# Redesigning a nanobody against an antibiotic biosynthesis monooxygenase

The target was an antibiotic biosynthesis monooxygenase from Chloroflexota.

Target sequence: MVIAVGSRTVSPGRETEWEALWVQMVELARAQPGFRSARLLRSKEHNGKYTVLSEWESERAWDRYYALPAMQELTRRSFALFTAAPVQEWHVVVSDVRADS

Starting nanobody, numbered sequentially along the chain: QVQLVETGGGLVQTGGSLRLSCKASGRGFSNYIMGWFRQAPGKERDFVAKIFRTGSVTTYADSVKGRFTISRDNASNMVYLLMNNLKPEDTAVYYCAAPHWYLVDAEDPNSVEYWGQGTQVTVSS

Computed backbone of the complex, before any changes:
């Protein structure tokens, strides 16, 4: 189980476009073997800054998703919306605690 | 910042084999999708092969599919191109390439962020 944590800095006024592309990206991810979950976070402190969180069974599973032609096209379109190079790091879960129902 | 150095080029007969190596230095090698391009005399740089971060996904130009194998070793920061059954039309300068990790256009040299210096491969009849 691994988590990709990525940062994206979106051009002012292009936030809605980015959020819409993210929805399409996650729809592709939901169909992929090894996908577990994803979240898109918008910073409350820094305009245009987003954090992408996705949980996968392995980095190999994410690479297969990322290599899909449809995902490559969405990635290319999204890059035009950013003002800084995207950053991504892989994490292992050390502790996973959830509230009781 | 990534710096790339290719080795392993040379002269080889038709039907022969060569293995190109690319040593990457700098931070974040394991986050890059890595590739090989080639430039024949009088031509533009053409895509040859790329390999995704973990090495589990590879893509090849049609002209080399089945003959060339790209691989990587993230522990040693190396990328390789094993070229089998070489033909005279494979004669070119071969370049190791690191496109933006986030956006990879498999066949567009304009997506490449870092280039190596190139290594010459010459295939004689």

Every structure and outcome here was predicted by computer, and none was measured in the lab.

## N31L

The first variant replaced the nanobody's N31, a CDR1 residue that only grazed target W90, with leucine. Predicted binding was greatly reduced. No reliable pose emerged, and so slight an original contact does not explain the loss.

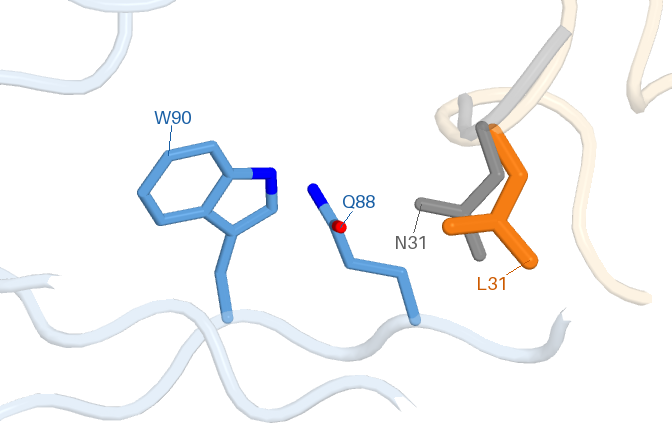
N31L near target Q88 and W90, with the old side chain in gray, the new one in orange and target residues in blue. Each close-up shows one of several predicted models, with close polar atoms joined by dashes; the description keeps to bonds found in a majority of the models.

## R53E

In CDR2, R53 formed salt bridges with target E59 and D63 and lay against target W62 and W90. Reversing its charge with glutamate was strongly disfavored by the calculation. The nanobody could not be placed with confidence, plausibly because a short acidic side chain would repel the two carboxylates and cover the tryptophans poorly.

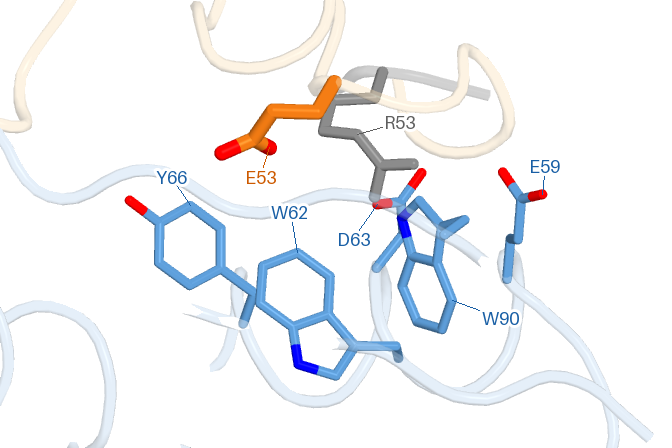
R53E with target E59, W62, D63, Y66 and W90.

## R53K and S56L

This variant put lysine at the same position and leucine in place of CDR2's S56, which rested against target R60. The pair was expected to hurt badly. Again there was no trustworthy pose. Lysine keeps the charge but lacks arginine's flat guanidinium group, which may matter beside tryptophans, although S56L could equally have been responsible.

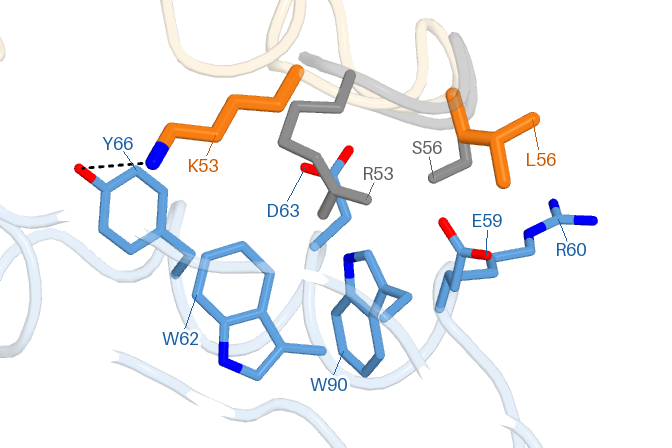
R53K and S56L with target E59, R60, W62, D63, Y66 and W90.

## R53F

Phenylalanine was next to replace R53, with its salt bridges and tryptophan contacts. Predicted binding was essentially unchanged, and the starting nanobody remained the best design so far.

F53 packed against target W62, Y66 and W90. Elsewhere, the nanobody's N31 gained a hydrogen bond to the backbone of target Q88, while its W101 lost one to target Y66. The salt bridges thus appeared replaceable, given a broad, flat side chain to cover the aromatic patch.

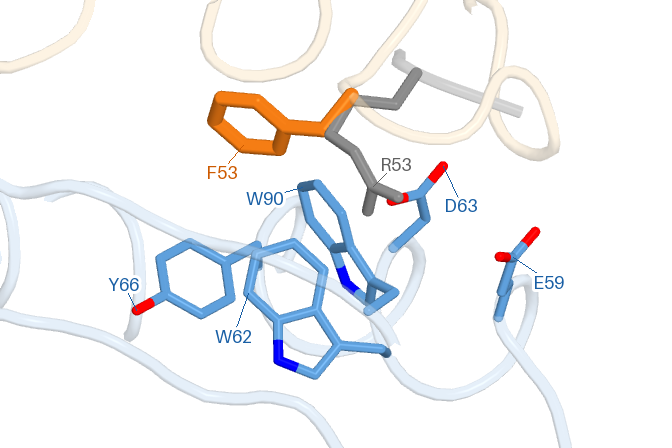
R53F with target E59, W62, D63, Y66 and W90.

## I33N and G55R

I33 in CDR1 lightly brushed target Y66, and G55 in CDR2 did the same to target R60. Changing them to asparagine and arginine was predicted to diminish binding sharply. No dependable pose was found. A new arginine near target R60 might be repelled, or the loops might need the original residues for their shape, but the two mutations were not separated.

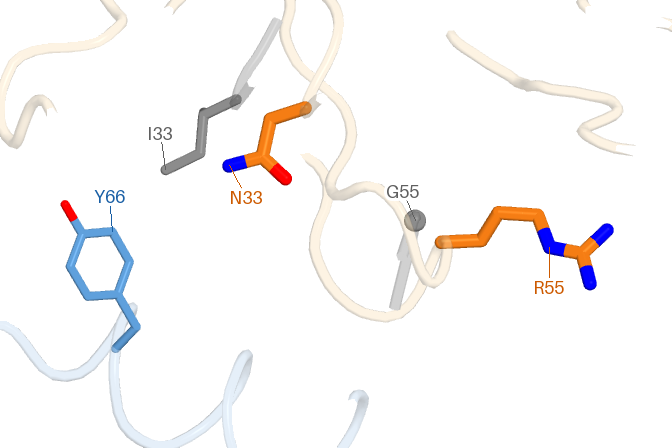
I33N and G55R with target Y66.

## F52Y

The CDR2 residue F52, which sat against target Y66 and A67, received a hydroxyl group by becoming tyrosine. Predicted binding improved, making this the best design so far.

Y52 kept both contacts, while the nanobody's L103 lost its packing on target F79. A hydroxyl may suit the partly polar surroundings, but the contacts offered no clear explanation for the gain.

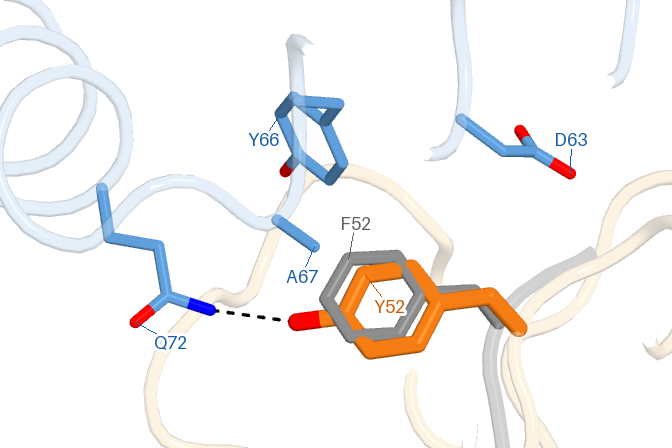
F52Y with target D63, Y66, A67 and Q72.

## S56G, V104G and D105G

Three nanobody residues became glycine together. S56 had touched target R60. In CDR3, V104 had packed against target Q72, T75 and R76, and D105 had formed a salt bridge with that same R76. The calculation favored the variant, and all three mutations were carried forward.

G56 made a backbone hydrogen bond to target R60, whereas G104 and G105 had almost no target contact. Nearby in CDR3, H100 gained packing on target P86, W101 hydrogen-bonded to that proline's backbone, and L103 returned to target F79. Trimming the side chains may have let the loops settle better, though no single glycine can be credited.

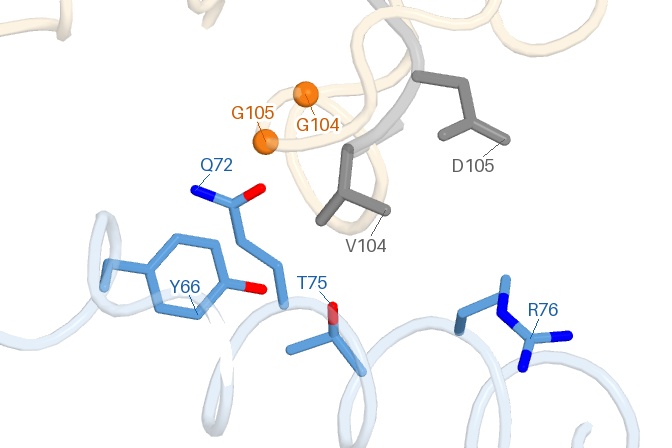
V104G and D105G with target Y66, Q72, T75 and R76.

## L103G

Another CDR3 glycine replaced L103, the residue leaning on target F79. This was expected to hurt, and the leucine was kept.

G103 only skimmed target Y66, T75, R76 and F79, and a backbone hydrogen bond to target Y66 passed from the nanobody's Y102 to its W101. The likely cost was the lost hydrophobic cover on F79, perhaps with too much freedom in a loop now carrying three consecutive glycines.

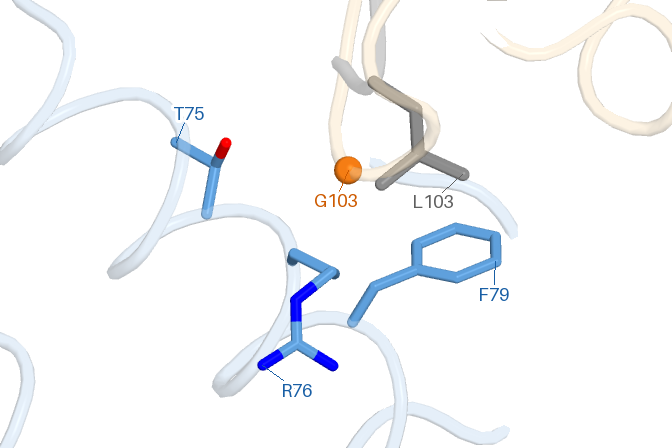
L103G with target T75, R76 and F79.

## T54S, P99R and L103G

T54 in CDR2 packed against target E59 and D63, hydrogen-bonding to D63 through both backbone and side chain. It became serine. In CDR3, P99, which had no consistent target contact, became arginine, and L103 again gave up its side chain beside target F79. Predicted binding fell steeply.

S54 preserved both hydrogen bonds, R99 made no lasting contact, and G103 hardly reached the target. The nanobody's Y52 lost contact with target Y66 and Q72, and its H100 with target P86. Having been disfavored alone, L103G was the natural suspect.

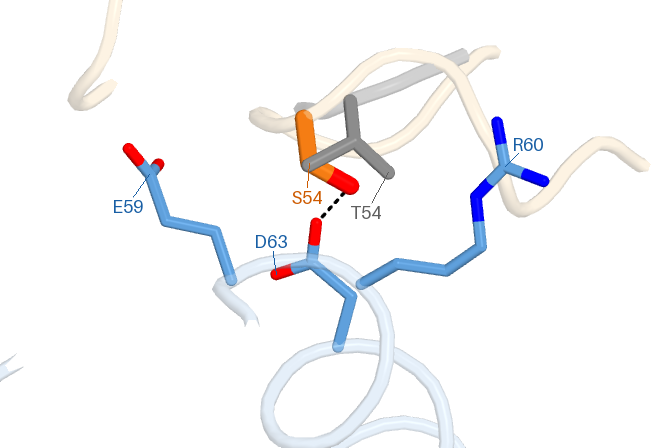
T54S with target E59, R60 and D63.

## T54S and P99R

The same mutations at T54, beside target E59 and D63, and at the non-contacting P99 were then made with L103 left in place. They were predicted to boost binding greatly, giving a new best design so far. Since only position 103 differed from the previous variant, L103G accounted for the gap between them.

S54 kept its hydrogen bonds to target D63 and packed on target E59 and W90. The nanobody's R53 lost its salt bridge to target E59 but hydrogen-bonded to the backbone of target Q88. Its H100 gained packing on target A85 and took over from W101 in bonding to the backbone of target P86.

R99 still had no stable contact. Removing threonine's methyl group may have allowed a closer fit, or removing proline may have relaxed CDR3; neither mutation was tried alone.

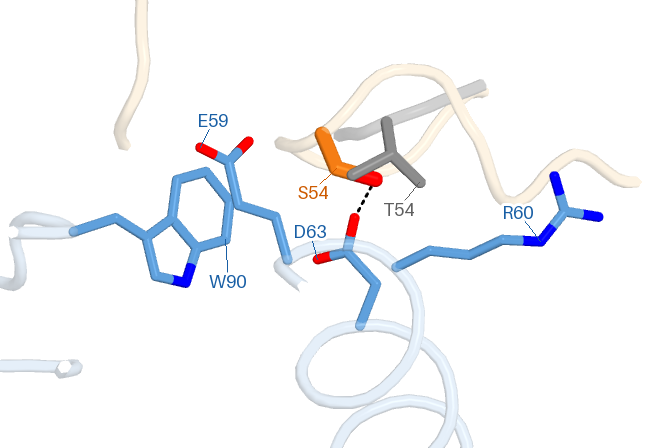
T54S with target E59, R60, D63 and W90.

## Y52R and S54N

Y52, by now lying against target D63 and A67, was changed to arginine. S54, which bonded to target D63 and touched target E59 and W90, was changed to asparagine. The combination was heavily disfavored by the calculation.

R52 made only glancing contacts. N54 hydrogen-bonded to target D63 and the backbone of target E59, but no longer packed on target W90, and the nanobody's R53 came off both target tryptophans. Polar groups well suited to an acidic patch apparently could not make up for the lost packing.

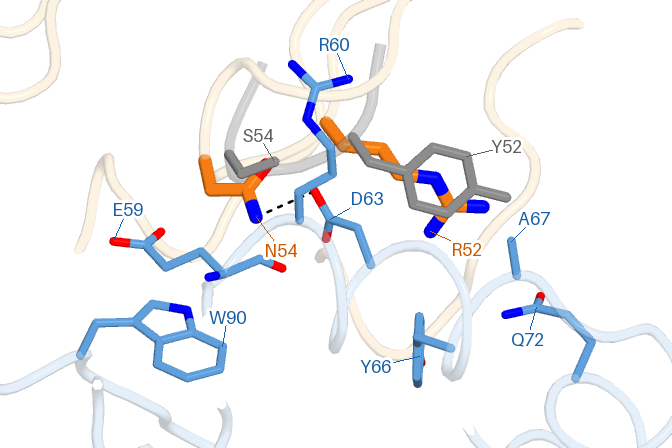
S54N and Y52R with target E59, R60, D63, Y66, A67, Q72 and W90.

## L103H

Histidine took the place of L103, the nanobody residue against target F79. Predicted binding was much reduced.

H103 still packed on F79, and the nanobody's W101 and Y102 gained backbone hydrogen bonds to target Y66. However, its R53 lost packing on target W62 and the bond to the backbone of target Q88, while G56 lost its bond to target R60. A more polar, rigid side chain may have seated CDR3 differently, with consequences reaching CDR2. As with glycine, the result suggested that leucine's nonpolar shape mattered.

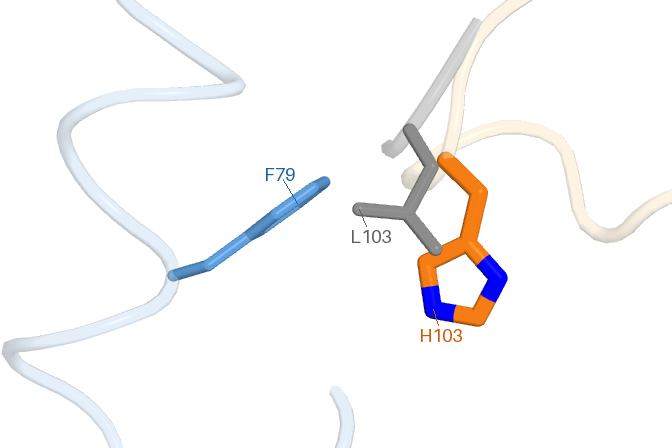
L103H with target F79.

## N31S, R53I and S54Y

This variant put serine at N31, now just grazing target Q88; isoleucine at R53, which engaged target W62, Q88 and W90; and tyrosine at S54, the partner of target D63. Together they were expected to hurt severely.

The pose shifted. S31 had no regular contact, I53 scarcely reached target Q88, and Y54 lay against target E89, away from D63. Isoleucine was probably too short to cover the tryptophans and tyrosine too bulky for serine's place, though their separate effects are unknown.

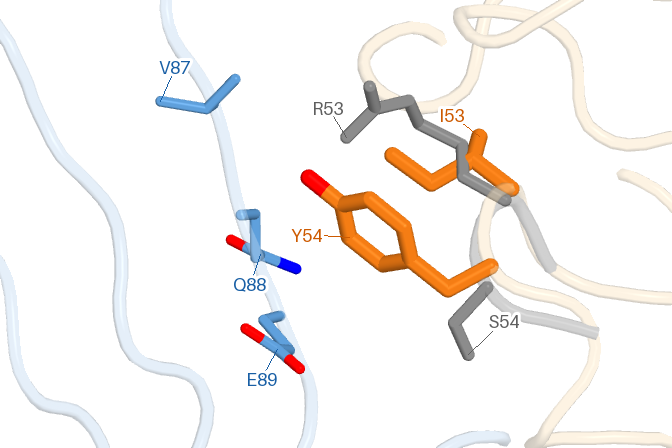
S54Y and R53I with target V87, Q88 and E89, the old binder overlaid on the new pose.

## N31H and Y102I

N31, at the fringe near target Q88, became histidine, and CDR3's Y102 became isoleucine. The tyrosine had packed against target Y66, T75, F79, F82 and P86, with hydrogen bonds to target T75 and S78. The calculation predicted a large drop in binding.

H31 packed on target W90. I102 retained packing only on target F79 and P86, and its backbone bonded to target Y66. The nanobody's R53 regained salt bridges to target E59 and D63, but lost its bond to the backbone of target Q88. Underfilling the tyrosine's pocket seems the likeliest cause, although N31H may have contributed.

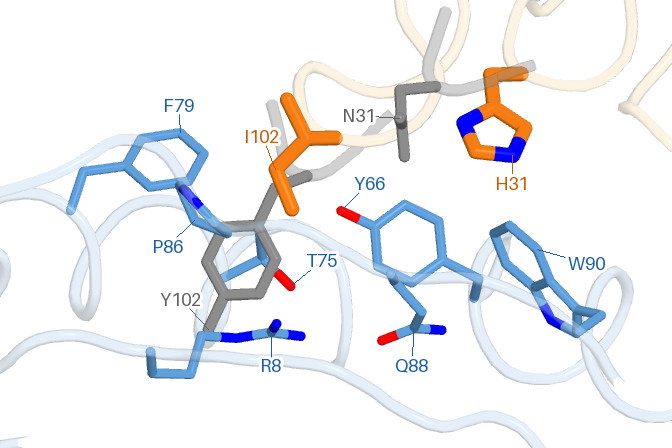
Y102I and N31H with target R8, Y66, T75, F79, P86, Q88 and W90.

## S54T, G56F and G104S

S54, set among target E59, D63 and W90, reverted to threonine. G56, whose backbone bonded to target R60, became phenylalanine, and G104, only faintly touching target Q72, became serine. The variant was predicted to diminish binding substantially.

T54 kept the hydrogen bonds to target D63 but lost target W90. F56 packed on target R60 and R64, and S104 on target Q72, T75 and R76. Meanwhile, the nanobody's R53 lost target W62 and its bond to the backbone of target Q88. The added bulk may have bought peripheral contacts at the expense of central ones.

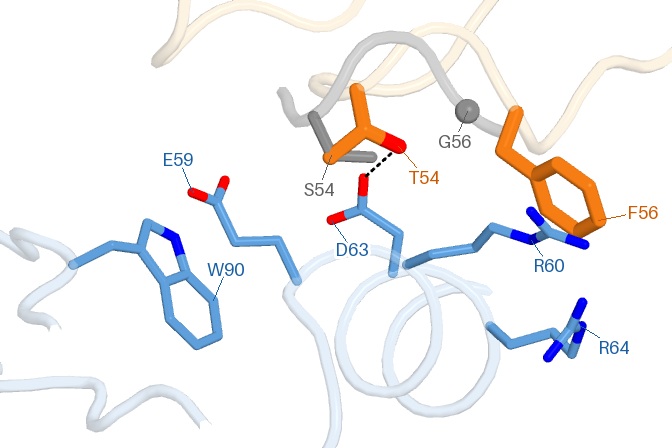
S54T and G56F with target E59, R60, D63, R64 and W90.

## R53P

Proline replaced R53, which lay on target W62 and W90 and hydrogen-bonded to target Q88. Predicted binding was far weaker.

P53 held no persistent contact. The nanobody also lost hydrogen bonds from S54 to target D63 and from G56 to target R60. Proline offers no broad surface for the tryptophans, and its constrained backbone probably distorted CDR2 as well.

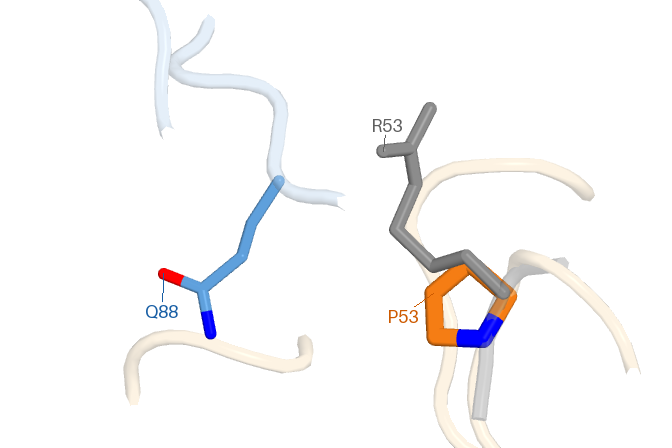
R53P with target Q88, the old binder overlaid on the new pose.

## What this target wants from a binder

The best design overall was the T54S and P99R variant, which also carried F52Y, S56G, V104G and D105G. Its interface was modelled with confidence, and its predicted binding was far better than that of the starting nanobody.

Final sequence: QVQLVETGGGLVQTGGSLRLSCKASGRGFSNYIMGWFRQAPGKERDFVAKIYRSGGVTTYADSVKGRFTISRDNASNMVYLLMNNLKPEDTAVYYCAARHWYLGGAEDPNSVEYWGQGTQVTVSS

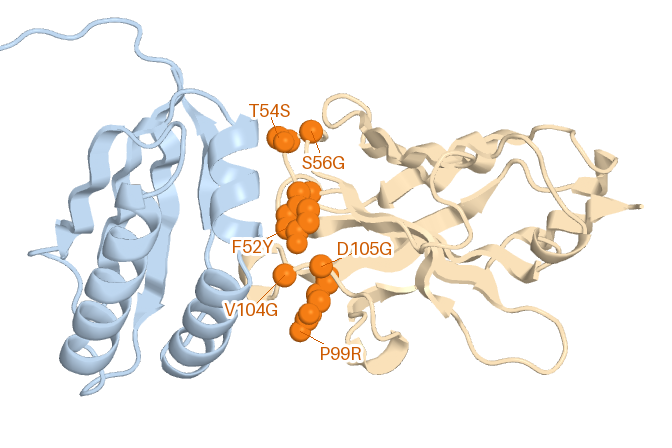
The final complex, with the target in pale blue, the binder in pale orange and side chains that differ from the start as orange spheres.

In CDR2, the predictions favored a large, flat side chain at position 53 to cover target W62 and W90. Arginine served and also bonded to target Q88, while phenylalanine matched it in the starting design. They also favored tyrosine at 52 against target D63 and A67, and a small hydroxyl residue at 54 to bond with D63.

In CDR3, they favored tyrosine at 102 in the pocket lined by target Y66, T75, F79, F82 and P86, and leucine at 103 on F79. The nanobody's H100 and W101 completed the interface around target P86, but were never mutated. Glycines at 56, 104 and 105 and arginine at 99 were favored only as parts of combinations.

The predictions argued against glutamate or proline at 53, glycine or histidine at 103, and leucine at 31. With less certainty, they also argued against bulk at 54 and 56 and a smaller residue at 102. Extra salt bridges or peripheral contacts were a poor guide, as the favored designs were those that kept the target's aromatic surfaces well covered.